Biochemist: What is the target, and where does the binder sit?

Structural biologist: It is a DUF1284 domain-containing protein from Oscillospiraceae. The site spans a helical surface rich in charged residues and a neighbouring stretch of loop and strand. All structures and binding outcomes here are computed, not measured.

Biochemist: The target sequence is MRALRGHHMFCTRLFSGSGYNQAFADNMGRLVENMQKGEKFQLVQGNDDICRYCPNREPEGCALGTEDVQRRDAAAMEVTGTAPGQVLDWAELRERLEKLSEEDFRYVCGDCRWQREGLCSYPLLKERTRP

The starting 69-residue minibinder is GLNLKTLRPLMTPEEREEFFRDLAARHMAEVERRGITDPEEQVQLFFETQDIEMPIALERVRARLAAAS

Predicted complex (target, then binder):
Amino acid sequence: MRALRGHHMFCTRLFSGSGYNQAFADNMGRLVENMQKGEKFQLVQGNDDICRYCPNREPEGCALGTEDVQRRDAAAMEVTGTAPGQVLDWAELRERLEKLSEEDFRYVCGDCRWQREGLCSYPLLKERTRP
Amino acid sequence: GLNLKTLRPLMTPEEREEFFRDLAARHMAEVERRGITDPEEQVQLFFETQDIEMPIALERVRARLAAAS
Repeated sequence: MRALRGHHMFCTRLFSGSGYNQAFADNMGRLVENMQKGEKFQLVQGNDDICRYCPNREPEGCALGTEDVQRRDAAAMEVTGTAPGQVLDWAELRERLEKLSEEDFRYVCGDCRWQREGLCSYPLLKERTRP
Repeated sequence: GLNLKTLRPLMTPEEREEFFRDLAARHMAEVERRGITDPEEQVQLFFETQDIEMPIALERVRARLAAAS
């Protein structure tokens, strides 16, 4: 069972093949593909199975801002009504993300680099969460 | 009652970061200390931990406002 930190619920849904490097993108792609096939994931705090291949990973944090990514995790779990330890699958994730408003999206992703660079957006989230 | 939706607007960005850092640290430490592997138990512990941390965060807000008066 794969481990995901809170804001990676959004990143996996919005993933389009881009990332920090090829190893990161390959790992994310495999993870998303497995979840699409029905593999469950568990929400965790701290570095997860995506962070494992991220060049910004630190032993107990993230070079891009440990506290900022922790805030995004908490925000993601708040708006989706989830908590660390919870087990979900891709279909449950879709249902929870589909209900989010644009304000909810900005609360989680509004200051994220990928959102600022145009790779993630609320319209894309709505497209990726259609039944 | 005190919940995150009512507390969050009262906090500065720095206070929110401190709250979420403290919440995550306490939860992770207790999960490890108790050896919890059950998903439902981890989720329940998280909400209990949040209930502990929210009054602490509120007191920081109150102390800041009192110092500003």

Give me a call on methionine in place of binder Val43: keep, cut, or indifferent?

Structural biologist: Cut; predicted binding worsens. Val43, on the binder's third helix, rests against target Ala83, Gly85 and Gln86. Methionine leaves the docking uncertain, perhaps because it is too long for that close fit.

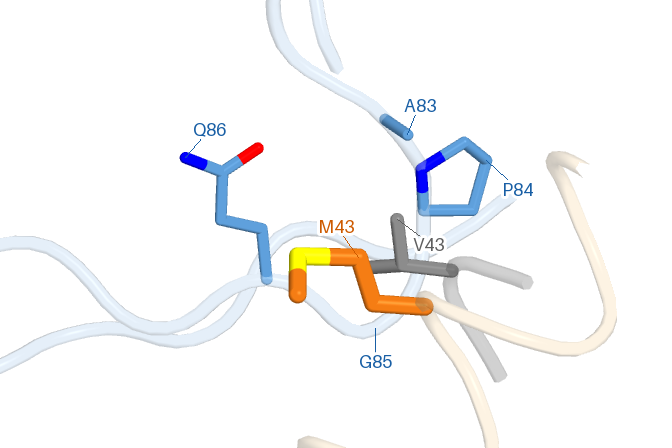
Methionine in place of Val43, with the old side chain gray, the new one orange and target Ala83, Pro84, Gly85 and Gln86 blue. Throughout, dashed lines are the polar contacts of just the one model drawn; the text follows the consensus of the predictions, so the two can differ.

Biochemist: I'm tempted to drop valine in place of Met28 with tyrosine in place of Phe47. Would I miss anything?

Structural biologist: Yes, predicted binding improves, so both carry forward. Valine only grazes target Gln45, where methionine packed, while tyrosine preserves the aromatic contact with target Ala83. These contacts don't explain the gain.

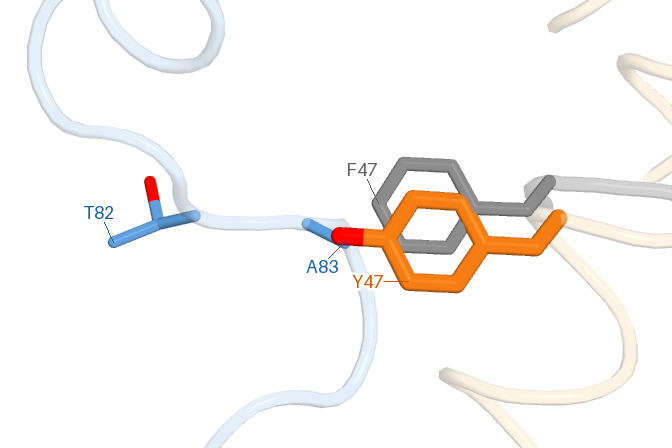
Tyrosine in place of Phe47, beside target Thr82 and Ala83.

Biochemist: My colleague expects aspartate in place of Glu17 with alanine in place of Pro55 to weaken binding. Do you agree?

Structural biologist: No, predicted binding strengthens, and both stay. The shorter acid packs against target Glu67, though their like charges remain close. Position 55 has no steady target contact either way. Alanine might stabilize the third helix, but neither substitution is isolated.

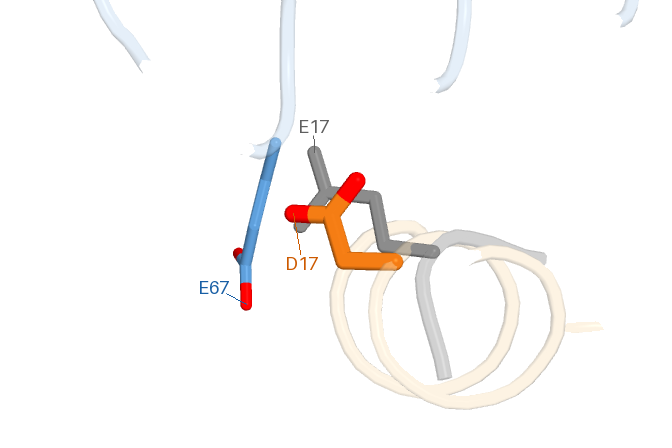
Aspartate in place of Glu17, beside target Glu67.

Biochemist: Does serine in place of Ala24 with asparagine in place of Gln42 push predicted affinity up or down?

Structural biologist: Down. Serine presses on target Gln45, which alanine only brushed, and asparagine retains the contact with target Gly85. Binder Val43 loses its packing against target Ala83, which may account for the decline.

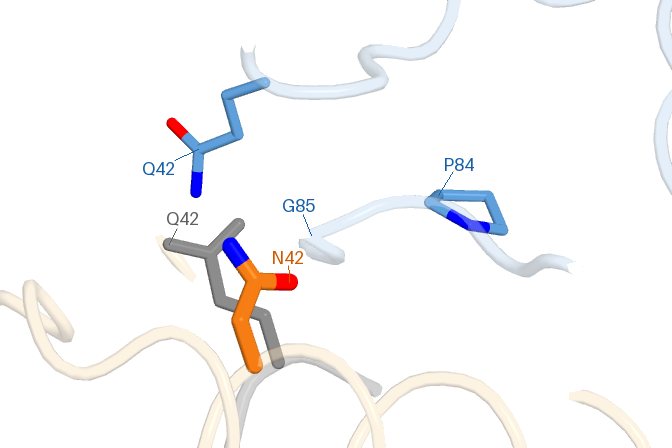
Asparagine in place of binder Gln42, beside the target's Gln42, Pro84 and Gly85.

Biochemist: Would asparagine in place of Lys5 fare better or worse than the best design so far?

Structural biologist: Far worse, with no reliable predicted placement. Lys5, on the first helix, hardly reaches target Glu78, so contact alone explains little. Its charge or its preference for helices might matter.

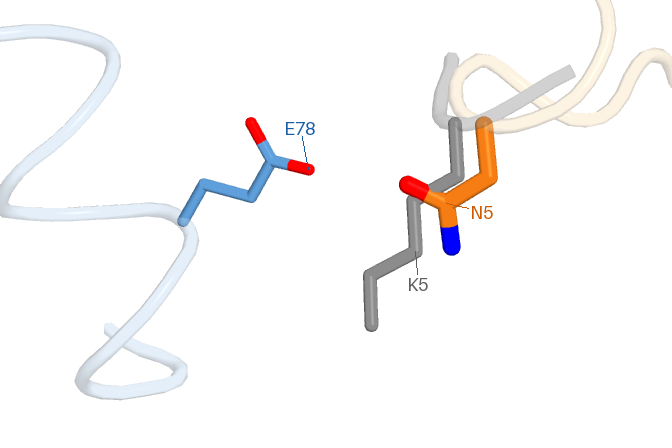
Asparagine in place of Lys5, overlaid on the earlier pose near target Glu78.

Biochemist: Your call on serine in place of Ala24 with tyrosine in place of Gln42: keep or cut?

Structural biologist: Cut; predicted binding worsens sharply. The original residues skim target Gln45 and lie against target Gly85, respectively, whereas the variant has no convincing fit. The ring may crowd the strand, though serine could contribute.

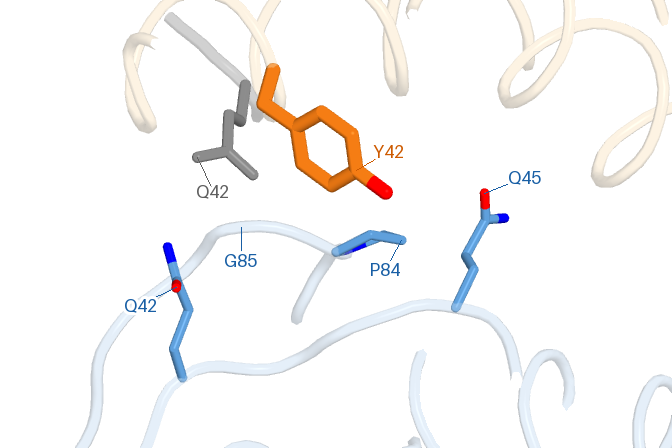
Tyrosine in place of binder Gln42, beside target Gln42, Gln45, Pro84 and Gly85.

Biochemist: Would I regret dropping leucine in place of His27 with tryptophan in place of Pro39?

Structural biologist: No; predicted binding falls steeply, and placement becomes uncertain. His27 hydrogen-bonds to target Gln45 and leans on target Pro84, while Pro39 meets target Val87. Leucine's side chain cannot make that bond, and tryptophan adds bulk; either could hurt.

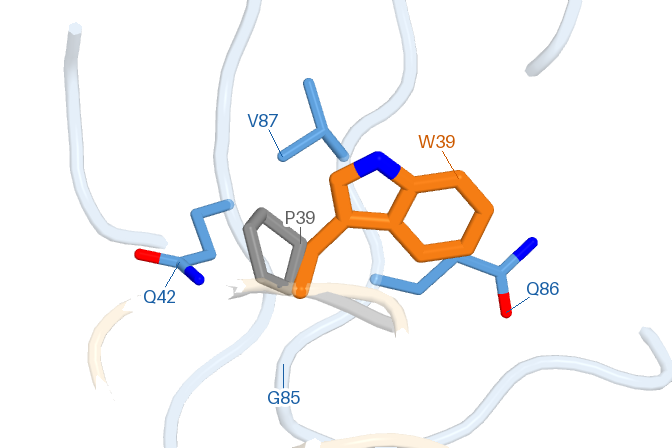
Tryptophan in place of Pro39, overlaid on the earlier pose near target Gly85, Gln86 and Val87.

Biochemist: Is my colleague right to expect poorer binding from asparagine in place of Phe46?

Structural biologist: Yes, far poorer in the prediction. The ring covers target Ala83 and Pro84, and the variant finds no dependable pose. A small polar amide probably cannot replace that hydrophobic cover.

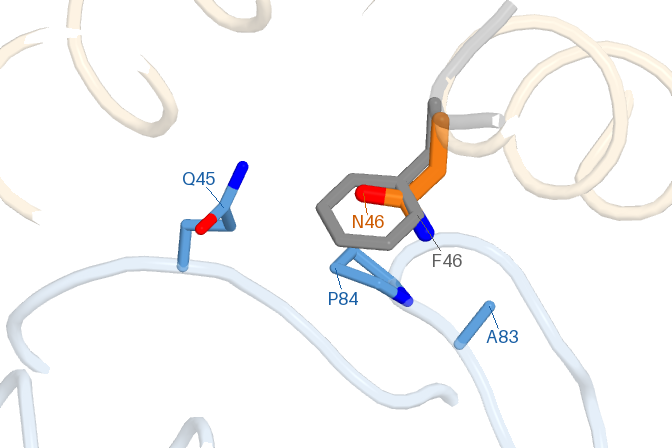
Asparagine in place of Phe46, overlaid on the earlier pose near target Gln45, Ala83 and Pro84.

Biochemist: Which way does predicted affinity move with asparagine in place of Leu23 and leucine in place of His27?

Structural biologist: Far down, with the docking unresolved. Leu23 only brushes target Gln45, while His27 hydrogen-bonds to it. Losing histidine again suggests it matters, but asparagine could also weaken the second helix.

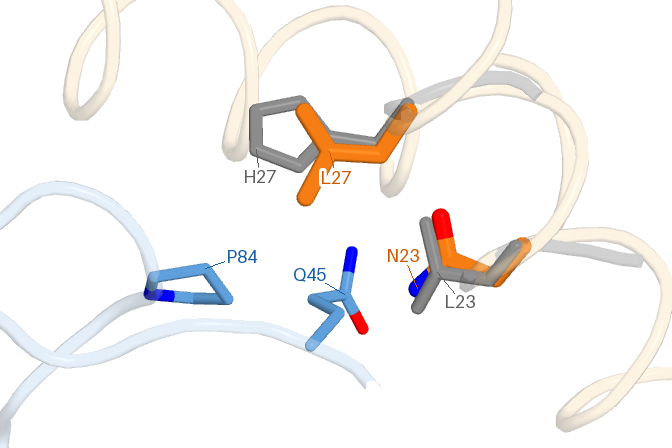
Leucine in place of His27 and asparagine in place of Leu23, overlaid on the earlier pose near target Gln45 and Pro84.

Biochemist: Would lysine in place of Asp17 with asparagine in place of Pro39 do better or worse?

Structural biologist: Predicted binding is much worse, with no trustworthy pose. Lysine ought to suit target Glu67 better than aspartate does, so that charge pairing doesn't explain it. Losing proline's packing against target Val87 might.

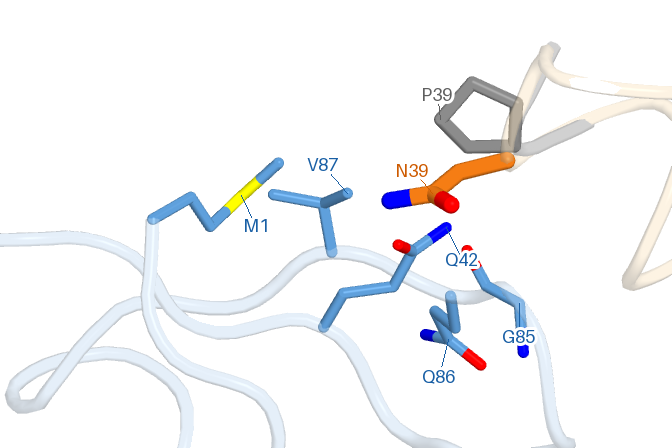
Asparagine in place of Pro39, overlaid on the earlier pose near target Gly85, Gln86 and Val87.

Biochemist: Keep, cut, or indifferent on alanine in place of Phe20?

Structural biologist: Keep; predicted binding improves greatly, making this the best design so far. Phenylalanine lay against target Arg71 and Ala74; with alanine, the binder shifts and position 20 meets target Tyr107. Binder Arg16 gains salt bridges to target Glu78 and Asp104, and binder Leu4 packs against that glutamate. Binder Asp17 leaves target Glu67, while binder Arg8 loses its hydrogen bond to target Tyr107. I infer that the ring obstructed a better match of charges.

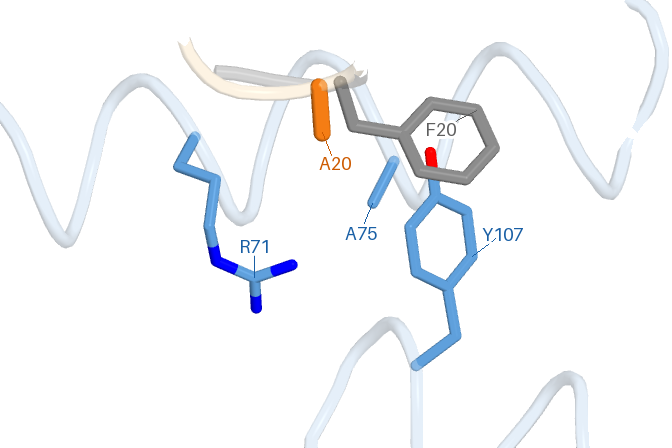
Alanine in place of Phe20, with the old binder overlaid on the new pose near target Arg71, Ala75 and Tyr107.

Biochemist: Would I miss anything by dropping serine in place of Ala24 with leucine in place of Val43?

Structural biologist: No; predicted binding declines sharply, and the docking becomes doubtful. In the shifted pose, Ala24 meets target Gln70, while Val43 retains its packing and makes a backbone hydrogen bond with target Pro84. Leucine may be too long, like methionine, although serine confounds the comparison.

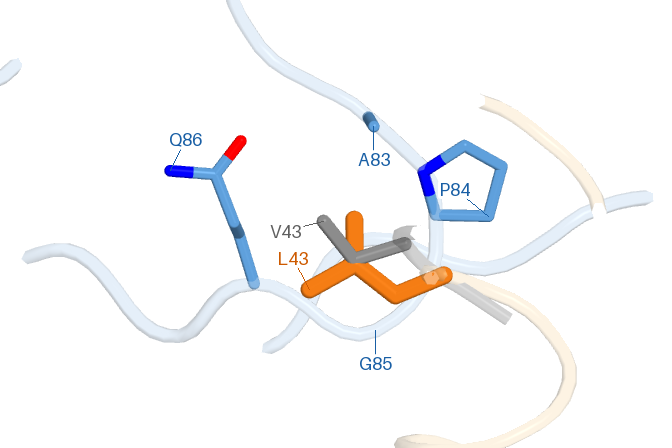
Leucine in place of Val43, beside target Ala83, Pro84, Gly85 and Gln86.

Biochemist: My colleague predicts weaker binding for glycine in place of Arg8 with glutamate in place of Leu23. Your opinion?

Structural biologist: The prediction agrees: much weaker. Arg8 grips target Glu78 through packing, a salt bridge and a hydrogen bond to its backbone; glycine makes no lasting contact. Glutamate largely gives up leucine's packing against target Ala74. Both losses could matter.

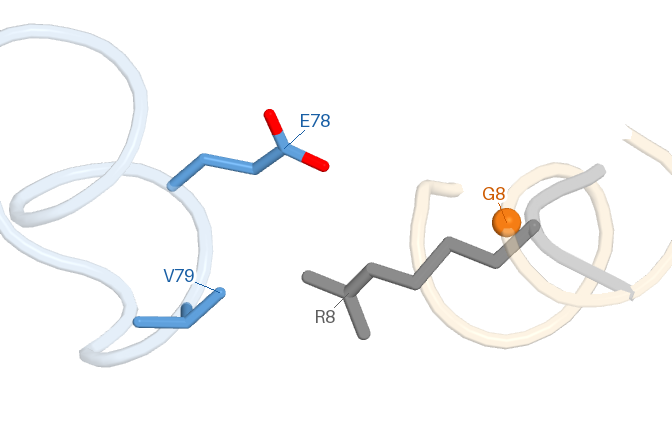
Glycine in place of Arg8, near target Glu78 and Val79.

Biochemist: Up or down for lysine in place of Leu23 with lysine in place of Gln42?

Structural biologist: Predicted affinity goes down. Lys23 trades packing against target Ala74 for a salt bridge to target Glu78, while Lys42 still skims target Pro84 but leaves Gly85. The bridge may not repay the lost hydrophobic contact.

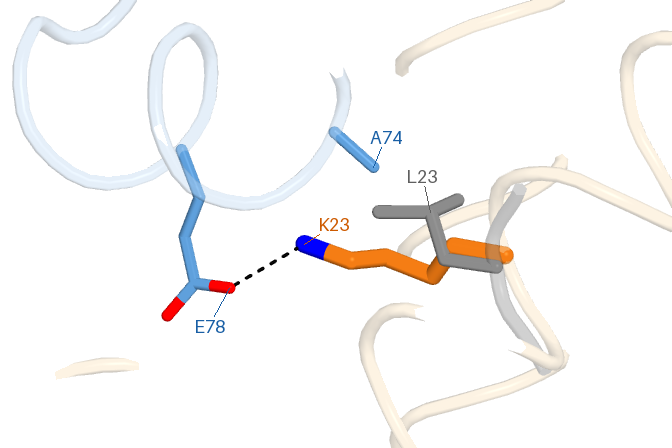
Lysine in place of Leu23, beside target Ala74 and Glu78.

Biochemist: Would lysine in place of Arg16 with tyrosine in place of Gln50 fare better or worse?

Structural biologist: Worse, as modelled. Lysine keeps the bridge to target Glu103 and contact with Tyr107, adding a backbone hydrogen bond there, but loses the bridges to target Glu78 and Asp104. Binder Arg8 picks up the latter. Position 50 only grazes Glu78 either way. Arginine's broad charged group may link the acids better.

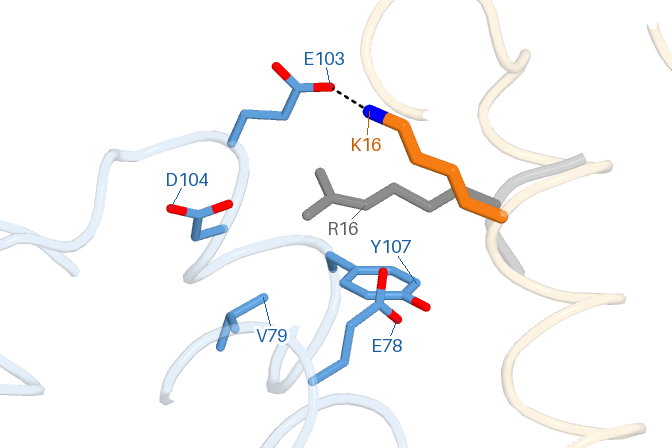
Lysine in place of Arg16, beside target Glu78, Glu103, Asp104 and Tyr107.

Biochemist: What's your call on serine in place of Ala20 with isoleucine in place of Val28?

Structural biologist: Indifferent; predicted binding is flat, so neither carries forward. Serine swaps packing against target Tyr107 for hydrogen bonds to it and Glu78, and touches target Arg71. Isoleucine keeps target Gln45 and adds Gln70. However, binder Arg8 and Arg16 lose salt bridges, possibly cancelling those gains.

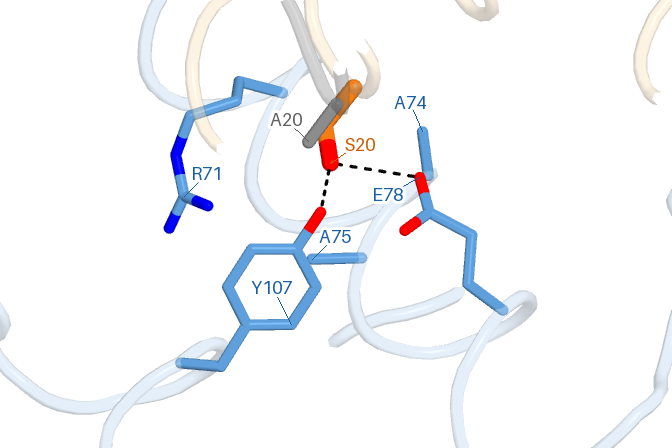
Serine in place of Ala20, beside target Arg71, Glu78 and Tyr107.

Biochemist: I'm tempted to drop tryptophan in place of Arg21. Would that be a loss?

Structural biologist: No, predicted binding declines. Arginine forms a salt bridge with target Asp68 despite lying against target Arg71. Tryptophan packs against both and target Glu67, but that apparently cannot replace the charge pairing.

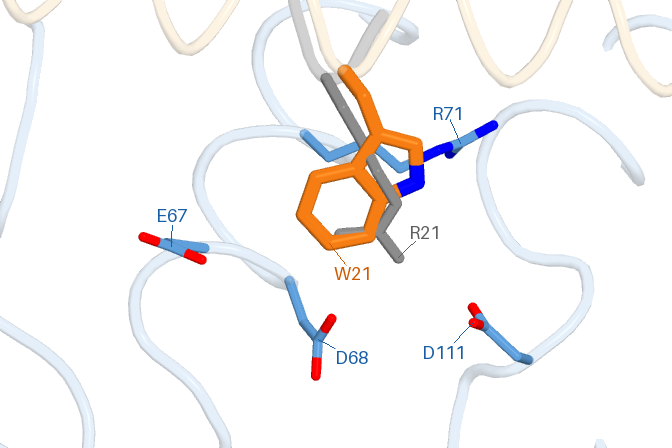
Tryptophan in place of Arg21, beside target Glu67, Asp68 and Arg71.

Biochemist: Is histidine in place of Arg8 with serine in place of Ala24 a step back, as my colleague thinks?

Structural biologist: Yes, a large one in predicted binding. Histidine hydrogen-bonds to target Glu78 and touches Tyr107, but neither it nor binder Arg16 retains a salt bridge to that acid. Serine still meets target Gln70. Lost charge pairing is a plausible cause, though serine accompanies a decline in every round containing it at position 24.

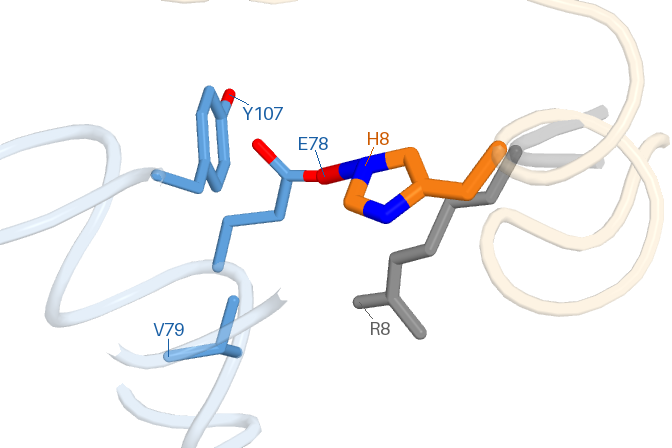
Histidine in place of Arg8, beside target Glu78, Val79 and Tyr107.

Biochemist: Does glutamate in place of Asp17 push predicted affinity up or down?

Structural biologist: Neither, it seems, so aspartate stays. Both form a salt bridge with target Arg71. Glutamate adds packing there but approaches the negative target Asp111, and these effects may balance.

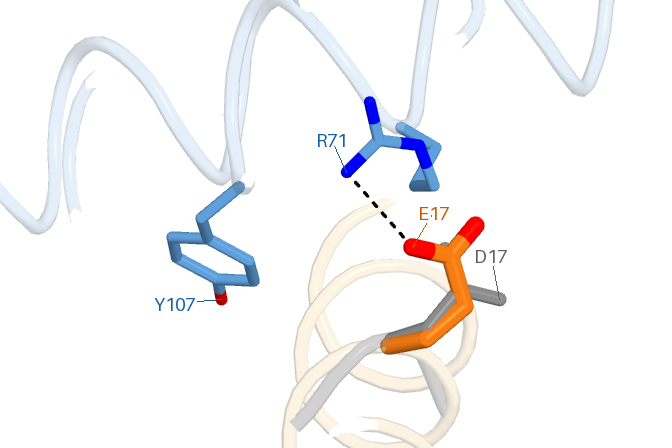
Glutamate in place of Asp17, beside target Arg71 and Tyr107.

Biochemist: Which design comes out best overall?

Structural biologist: The one carrying Asp17, Ala20, Val28, Tyr47 and Ala55. It is predicted to bind far better than the start, with a confidently modelled interface. Its sequence is GLNLKTLRPLMTPEERDEFARDLAARHVAEVERRGITDPEEQVQLFYETQDIEMAIALERVRARLAAAS

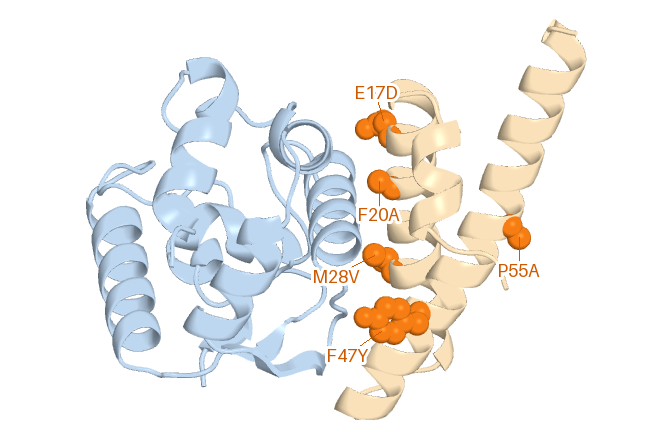
The whole final complex, with the target pale blue, the binder pale orange and side chains that differ from the start as orange spheres.

Biochemist: So what does this target want from a binder?

Structural biologist: Against the target's helices, the predictions favor a small residue at binder position 20, surrounded by complementary charges: Arg8 for target Glu78, Arg16 for target Glu78, Glu103 and Asp104, Arg21 for target Asp68, and either acid at 17 for target Arg71. Along the loop and strand, they favor compact Val43 and aromatic Phe46, with binder Tyr47 hydrogen-bonding to the backbone of target Gly81.

They also favor keeping binder Lys5, Leu23, Ala24, His27 and Pro39, although the evidence for the last four, as for Arg8 and Arg16, comes from paired substitutions. They disfavor a bulky ring at 20, a longer chain at 43, a small polar residue at 46, and trading away the arginines' salt bridges.